Editing a minibinder against an AbiEi antitoxin

The target was the bacterial transcriptional regulator AbiEi, the antitoxin of a type IV toxin-antitoxin system.

Target sequence: MDIMNSILRSKQTVFTFKEVNLLTDGQTSPALMYRRISYYIKKGALISLRRGVYAKDKNYDKFELGNKIFIPSYISFETVLAKAGVVFQFYGQIFIATYLTREIKIGDQLYSYKKIKNQVLERTDHPTGIEHRGTYSIATPERAFLDVVYLSKDYHFDNLSALNWEKVFEILPIYENKQMEERVKKYYEYYRENR

Starting binder sequence: MSFAEFFTYVFKVLLSMIFFLLYYDDDDDDEDEEDLVLMLRSQLIEEMESSELVKNNPEKYKMMRELANDLEFMREFFKFGKENPELLQ

Backbone model:
Amino acid sequence: MDIMNSILRSKQTVFTFKEVNLLTDGQTSPALMYRRISYYIKKGALISLRRGVYAKDKNYDKFELGNKIFIPSYISFETVLAKAGVVFQFYGQIFIATYLTREIKIGDQLYSYKKIKNQVLERTDHPTGIEHRGTYSIATPERAFLDVVYLSKDYHFDNLSALNWEKVFEILPIYENKQMEERVKKYYEYYRENR
Amino acid sequence: MSFAEFFTYVFKVLLSMIFFLLYYDDDDDDEDEEDLVLMLRSQLIEEMESSELVKNNPEKYKMMRELANDLEFMREFFKFGKENPELLQ
């Protein structure tokens, strides 16, 4: 029962198998840990969301789940931009940047993963615009804007005034992409002309 | 730790993860083999971020990251583990 007390006290709502094992000091064998987890799932004390990913209960944080299916990853694109008021369209899926492009459905939630090159995805020696909000990683609106421009040559944004353009240009060099830089400059000139 | 000992550690970790992925009894899992390979990769990344042997050793961290990013290697190692279940103990 010490494992369940640790899970219930944690601020996390979604756990990988490794994270559950670390709550027991990491000395429990995988076979024994698997049997313990299966026991808690059968008792309804823990929910299996997919193989190797578990939740405290049905009210788990869907951003945490999205962050743990493919690693590394961060919430980005239209999920961030819509909340920030940069785009006005509402999407039912959660958009995530990671190392591959894939769609996954867990329960009624669709997750849309979009590939970002590893040297951009995992950059650590420069301001990246990726934040840790306690239990998951998420792009700032400026990073999410740049991620969209990186993957799309012709995208319409509804409200460029919602972006901090100093942060946009601070982050932009990590993409090392001159054609992208020209597209970002065009969006910036449009913003300035239509303030 | 020598590089031979390091690679032995990495291979044992991967085989243990493959055993878990193949023999986890979740009846709702209808995942194809590529999904299991990607989950193996995710578990390897998680291990390298938490392992005291790796996380603060830049040379070994880089090597383990390069293995995880080599999806062809990950596919072939997964197939190897699947075809050699006696190694999984």

All structures and changes in binding described here were computed predictions, and none was checked by experiment.

The first round changed the binder's E to Q at position 46, in helix 2. The glutamate had hydrogen bonded to the target's T16 and rested against K18 and I71, close to the like charge of E19. The edit was predicted to impair binding, so the starting design remained the baseline. The complex could not be modelled reliably, but a negative charge beside the target's K18 may have been worth more than relief from E19.

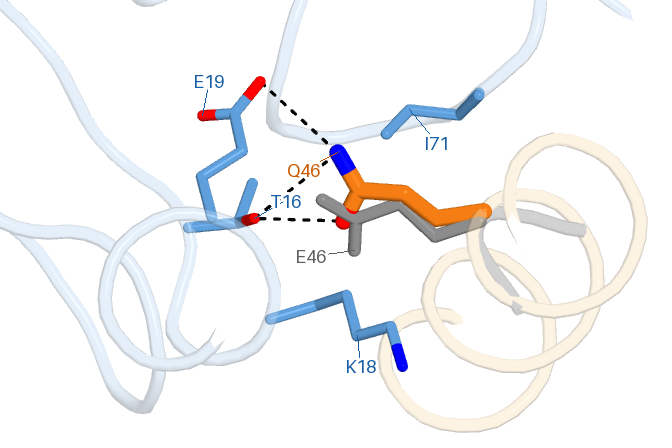
E to Q at position 46 near the target's T16, K18, E19 and I71, with the old side chain gray, the new one orange and target residues blue. Dashes in these pictures mark polar contacts in a single prediction; only those that persist from model to model count as bonds in the text.

Round 2 made four edits in helix 2: L to I at position 36, L to Y at 38, S to D at 42 and I to L at 45. L36 had touched the target's R51, and L38 had lain against F70, Y99 and L100. S42 had hydrogen bonded to the backbone of the target's I69 and I71, and both S42 and I45 had contacted I71. Together the edits were predicted to impair binding, and no trustworthy pose emerged. Added bulk or charge could have disturbed this largely hydrophobic patch, though no single edit could be blamed.

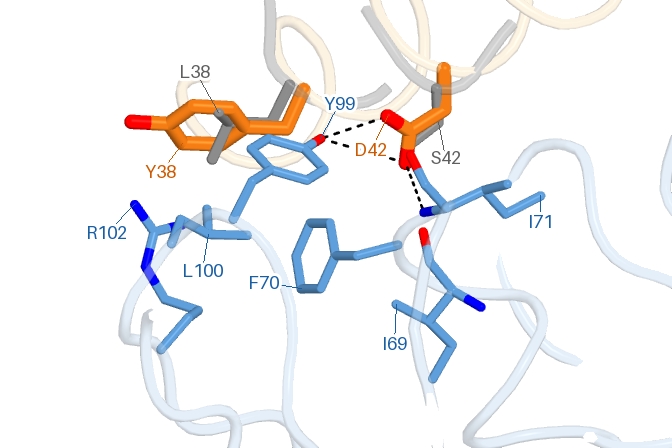
S to D at position 42 and L to Y at 38, with the target's I69, F70, I71, Y99, L100 and R102.

Round 3 combined F to Y at position 20, E to D at 31, L to Y at 38 and E to Q at 47. On the target, F20 had contacted F17, Y34 and G52, E31 had grazed R51, L38 had met F70, Y99 and L100, and E47 had formed a salt bridge with K18. The set was predicted to impair binding. Its placement was uncertain, and the extra hydroxyl groups and the neutralized charge were all plausible causes.

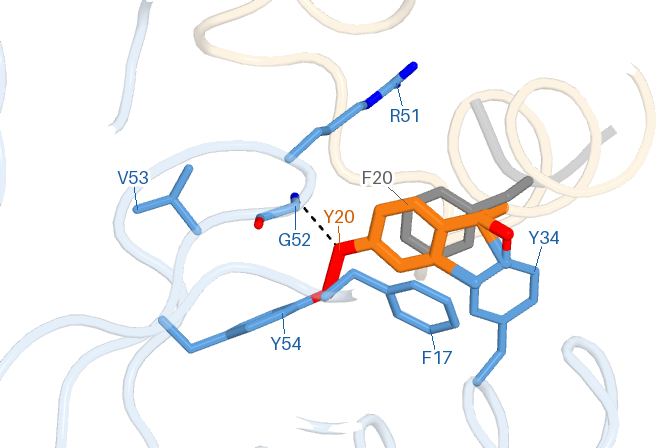
F to Y at position 20, with the target's F17, Y34, R51, G52, V53 and Y54.

Round 4 changed L to Y at position 36, where the leucine had leaned on the target's R51. This alone was predicted to impair binding. With no dependable structure the cause stayed open, although leucine's shape may have suited that space better.

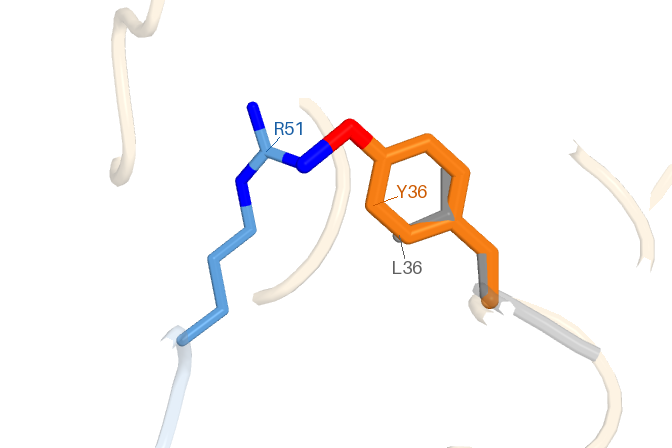
L to Y at position 36, beside the target's R51.

In round 5, the edit was Y to H at position 24, in the loop after helix 1. The tyrosine had lain against the target's Y34 and Y54. Histidine was predicted to impair binding. It gave no reliable pose, so there were no new contacts to explain the result.

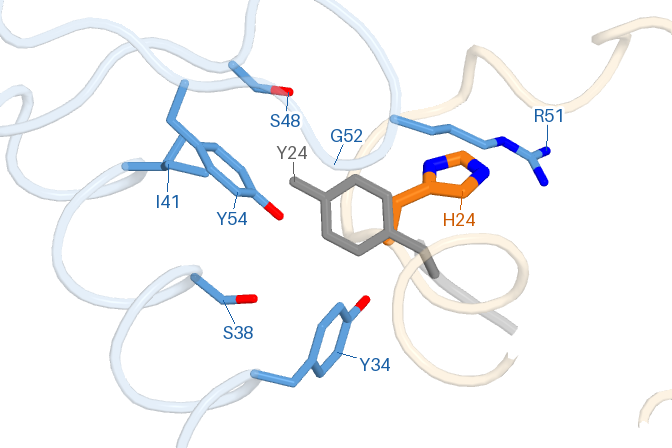
Y to H at position 24, with the target's Y34, S38, I41, S48, R51, G52 and Y54.

Round 6 changed R to Q at position 41. The arginine had reached from helix 2 to hydrogen bond with the backbone of the target's I71 and rest on Y99. The edit was predicted to impair binding, and the binder could not be placed with confidence. Glutamine may have been too short to serve both partners.

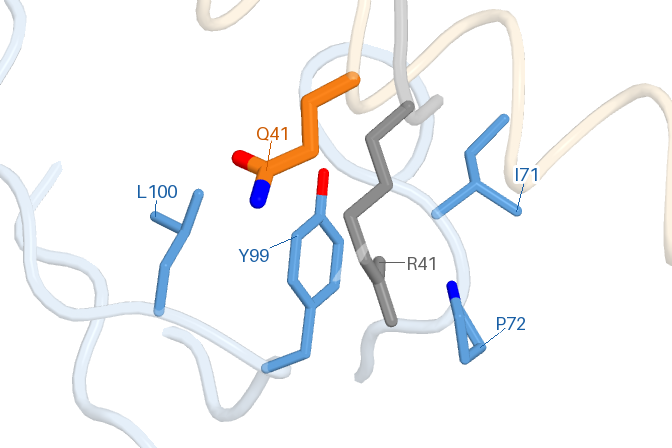
R to Q at position 41, with the target's I71, P72, Y99 and L100.

Round 7 changed D to Q at position 29, a loop residue that had only brushed the target's R51. This was predicted to improve binding and became the baseline. Q29 settled against the target's R50, while the binder's Y24 gained a hydrogen bond to Y54 and its F20 lost contact with F17. A longer, neutral side chain probably helped this very acidic loop fit the surface.

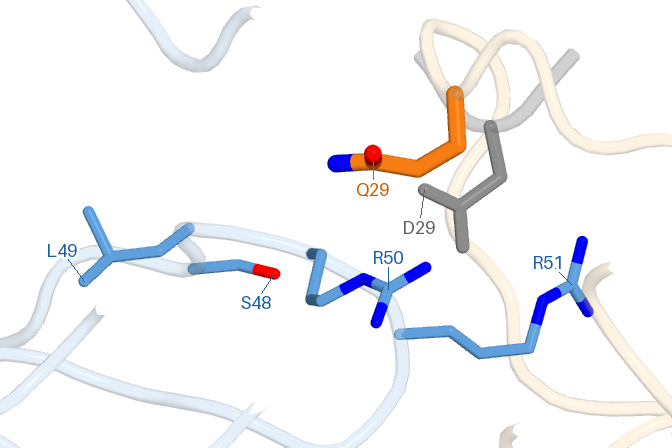
D to Q at position 29, with the target's S48, L49, R50 and R51.

Round 8 brought together D to A at position 26, L to D at 36 and S to L at 42. These residues had, respectively, hydrogen bonded to the target's S48, touched R51 and hydrogen bonded to the I69 backbone. The combination was predicted to impair binding severely, leaving no credible pose. Removing hydrogen-bonding groups and putting a charge in place of leucine could each have contributed.

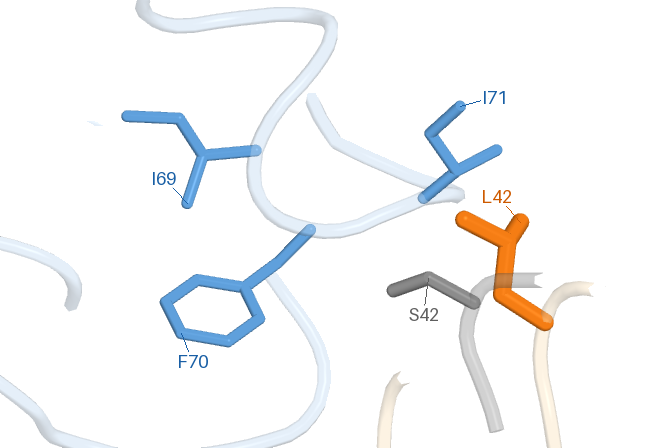
S to L at position 42, with the target's I69, F70 and I71.

Round 9 tried L to R at position 22, R to Q at 41 and I to V at 45. L22 had made marginal contact with the target's R51, R41 had engaged the I71 backbone and Y99, and I45 had rested on I71. These edits were predicted to impair binding greatly, and the pose was unresolved. Glutamine at 41 had already been unfavorable alone; a positive charge near the target's R51 or a smaller side chain against I71 may have added to the cost.

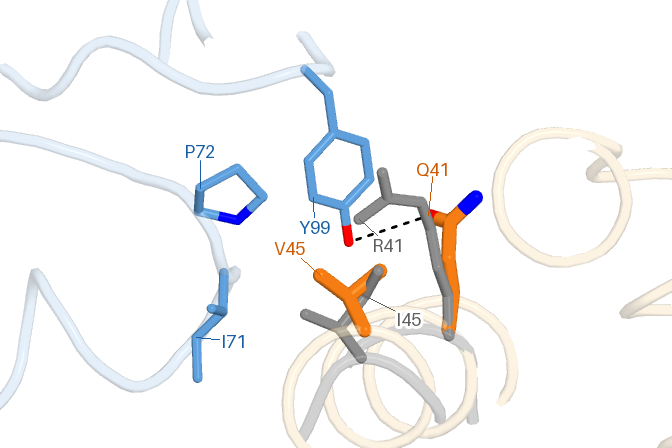
R to Q at position 41 and I to V at 45, with the target's I71, P72 and Y99.

Round 10 changed D to E at position 26, whose aspartate had hydrogen bonded to the target's S48. Predicted binding was essentially unchanged, and the baseline stayed. E26 instead made a backbone hydrogen bond with the target's Y34, while the binder's Y24 lost its hold on Y54. The gains and losses apparently cancelled.

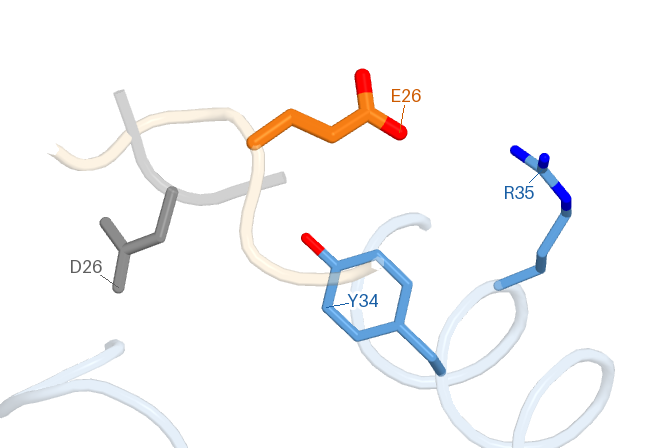
D to E at position 26, with the old binder laid onto the new pose and the target's Y34 and R35 drawn.

Round 11 combined E to Y at position 31, M to I at 39 and E to R at 49. E31 had by then formed a salt bridge with the target's R51, M39 had contacted R50 and R51, and position 49 had had no lasting partner. The trio was predicted to improve binding, and all three were carried forward. Y31 lay against the target's R50 and R51 and hydrogen bonded to the R51 backbone; I39 kept contact with R50, and R49 skimmed I71, P72 and E122. The binder's D25 gained a salt bridge with R51, D26 moved from the target's S48 to S38, and Y24 let go of Y54. Aromatic rings pack well against arginine, making Y31 a plausible contributor, though its share was not isolated.

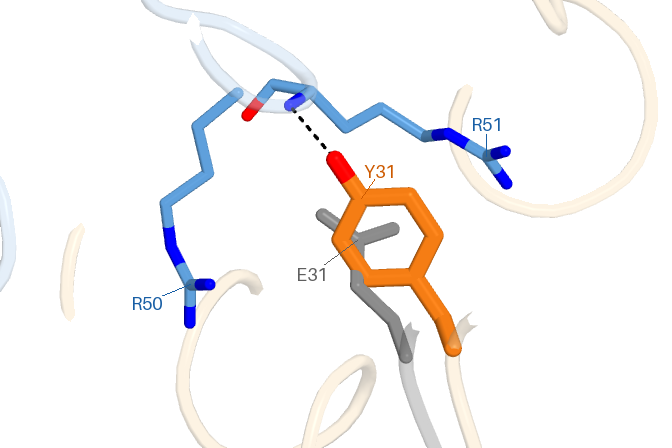
E to Y at position 31, with the target's R50 and R51.

Round 12 changed D to E at position 30, a loop residue with no persistent partner on the target. Binding was predicted to stay about the same, and the edit was not kept. E30 found no partner either, which probably explained the indifference.

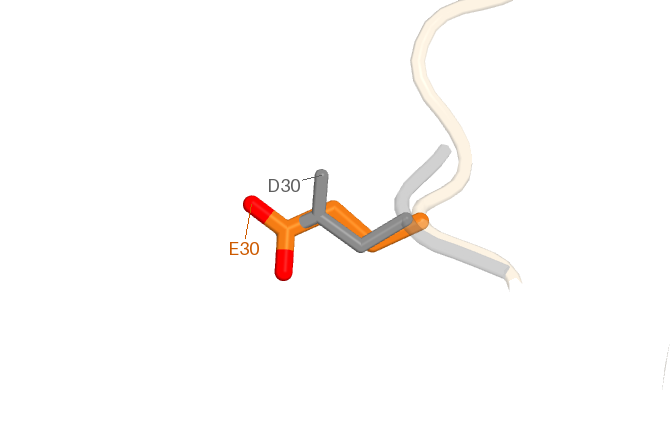
D to E at position 30, with no target residue near enough to draw.

Round 13 changed L to Y at position 21, in helix 1. The leucine had rested on the target's R51 and made a backbone hydrogen bond with it. The edit was predicted to impair binding sharply. Y21 kept both interactions, but the pose shifted: the binder's F20 left the target's P30, A31 and Y34 for F17 and G52, and its D27 came against R51. The larger ring likely pushed the helix into a poorer position.

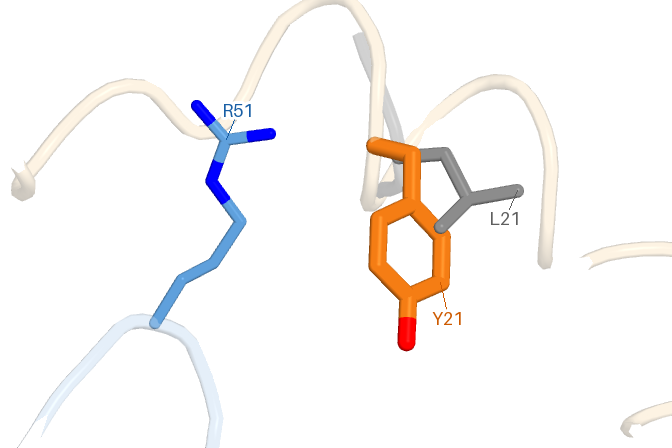
L to Y at position 21 beside the target's R51, with the old binder laid onto the new pose.

Round 14 changed Y to M at position 31, where the tyrosine had contacted the target's R50 and R51 and bonded to the R51 backbone. Methionine was predicted to impair binding. It still touched both arginines but lacked the hydrogen bond, and the binder's D26 lost the target's S38 while D27 lost a salt bridge with R51. This suggested that tyrosine helped anchor the whole loop.

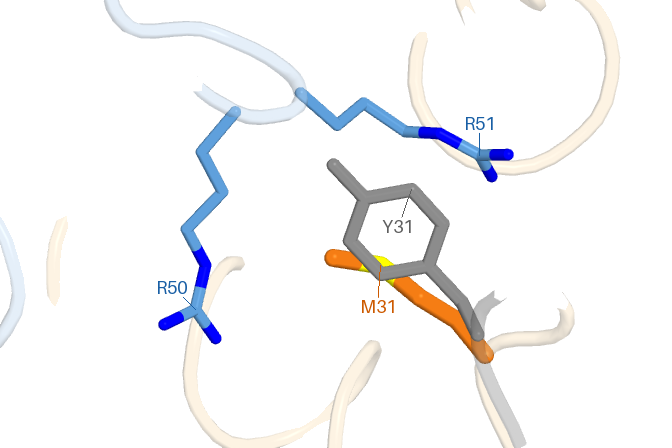
Y to M at position 31, with the target's R50 and R51.

In round 15, the edit was S to T at position 42, whose serine had hydrogen bonded to the target's I69 backbone. Threonine was predicted to improve binding and joined the baseline. It kept that bond and added contact with the target's I71, presumably through its extra methyl group. Aspartate and leucine, tried earlier among other edits, both lacked the small hydroxyl-bearing shape common to serine and threonine.

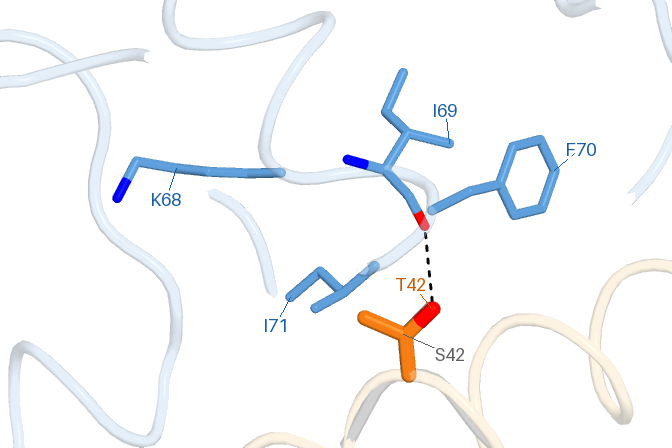
S to T at position 42, with the target's K68, I69, F70 and I71.

Round 16 changed E to D at position 47, the salt-bridge partner of the target's K18. The shorter acid was predicted to impair binding. The bridge survived, so the contacts did not explain the loss; aspartate's weaker preference for helices was one possibility.

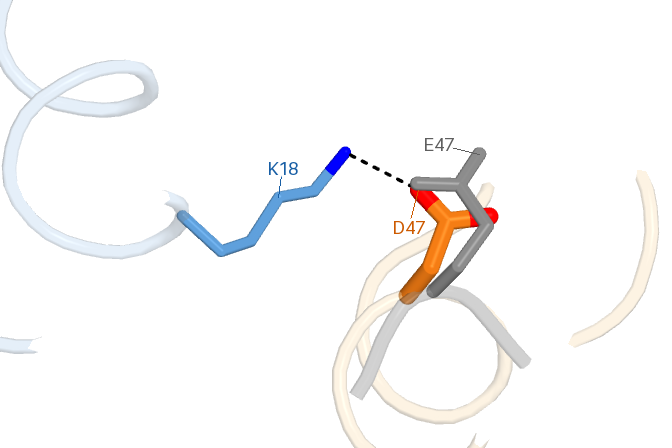
E to D at position 47, beside the target's K18.

Round 17 combined Y to S at position 24, D to E at 26, E to D at 33 and Q to M at 43. Y24 had rested on the target's Y34, and D26 had bonded to S38 and touched I41. E33 had lacked a stable partner, and Q43 had grazed the target's R51 and G52. The group was predicted to improve binding and became the baseline. S24 met the target's R51, while E26 lay against R51 and Y54 and hydrogen bonded to Y54 and the G52 backbone. The binder's D25 gained a hydrogen bond to the target's S38 and a salt bridge with K42; D33 remained unengaged and M43 only brushed F17. Since E26 alone had made little difference on an earlier baseline, the smaller residue at 24 may have made room for it, but no variant tested that separately.

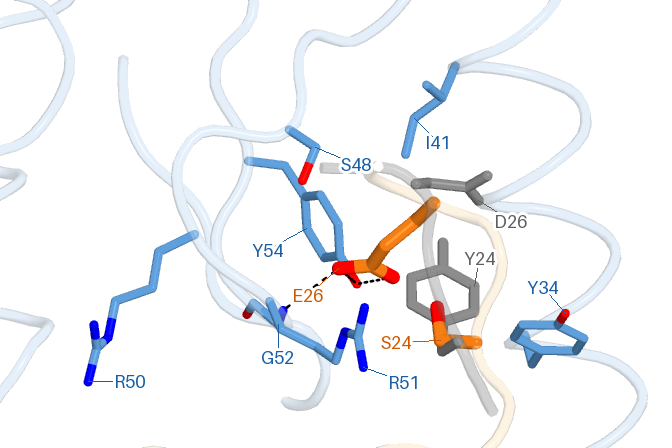
D to E at position 26 and Y to S at 24, with the target's Y34, I41, S48, R50, R51, G52 and Y54.

That design was the best overall, with a confidently modelled interface and predicted binding far better than the start. It carried S24, E26, Q29, Y31, D33, I39, T42, M43 and R49.

Final binder sequence: MSFAEFFTYVFKVLLSMIFFLLYSDEDDQDYDDEDLVLILRTMLIEEMRSSELVKNNPEKYKMMRELANDLEFMREFFKFGKENPELLQ

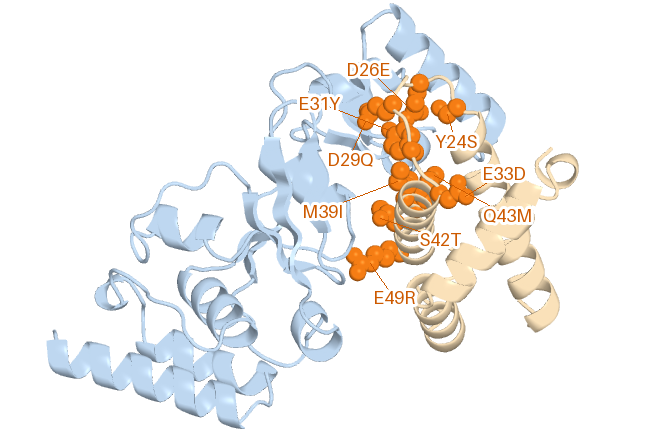
The whole final complex, with the target pale blue, the binder pale orange and side chains that differ from the start as orange spheres.

Around the target's R50 and R51, the predictions favored leucine at binder positions 21 and 36, glutamine at 29 and a hydrogen-bonding tyrosine at 31, with F20 against the target's Y34 and I39 against R50. Acidic loop residues complemented this surface: D25 paired with the target's K42, D27 with R51, and E26, alongside a small S24, with G52 and Y54.

Along helix 2, the predictions favored a long arginine at 41 and a small threonine at 42 to bond with the backbone of the target's I71 and I69. Hydrophobic L38 and I45 covered the target's F70, L100 and I71, and D35 paired with R102, although these were never varied alone. Glutamates at 46 and 47 suited the target's K18. The edits to avoid, by these predictions, were tyrosine at 21 or 36, histidine at 24, methionine at 31, glutamine at 41 or 46, and aspartate at 47.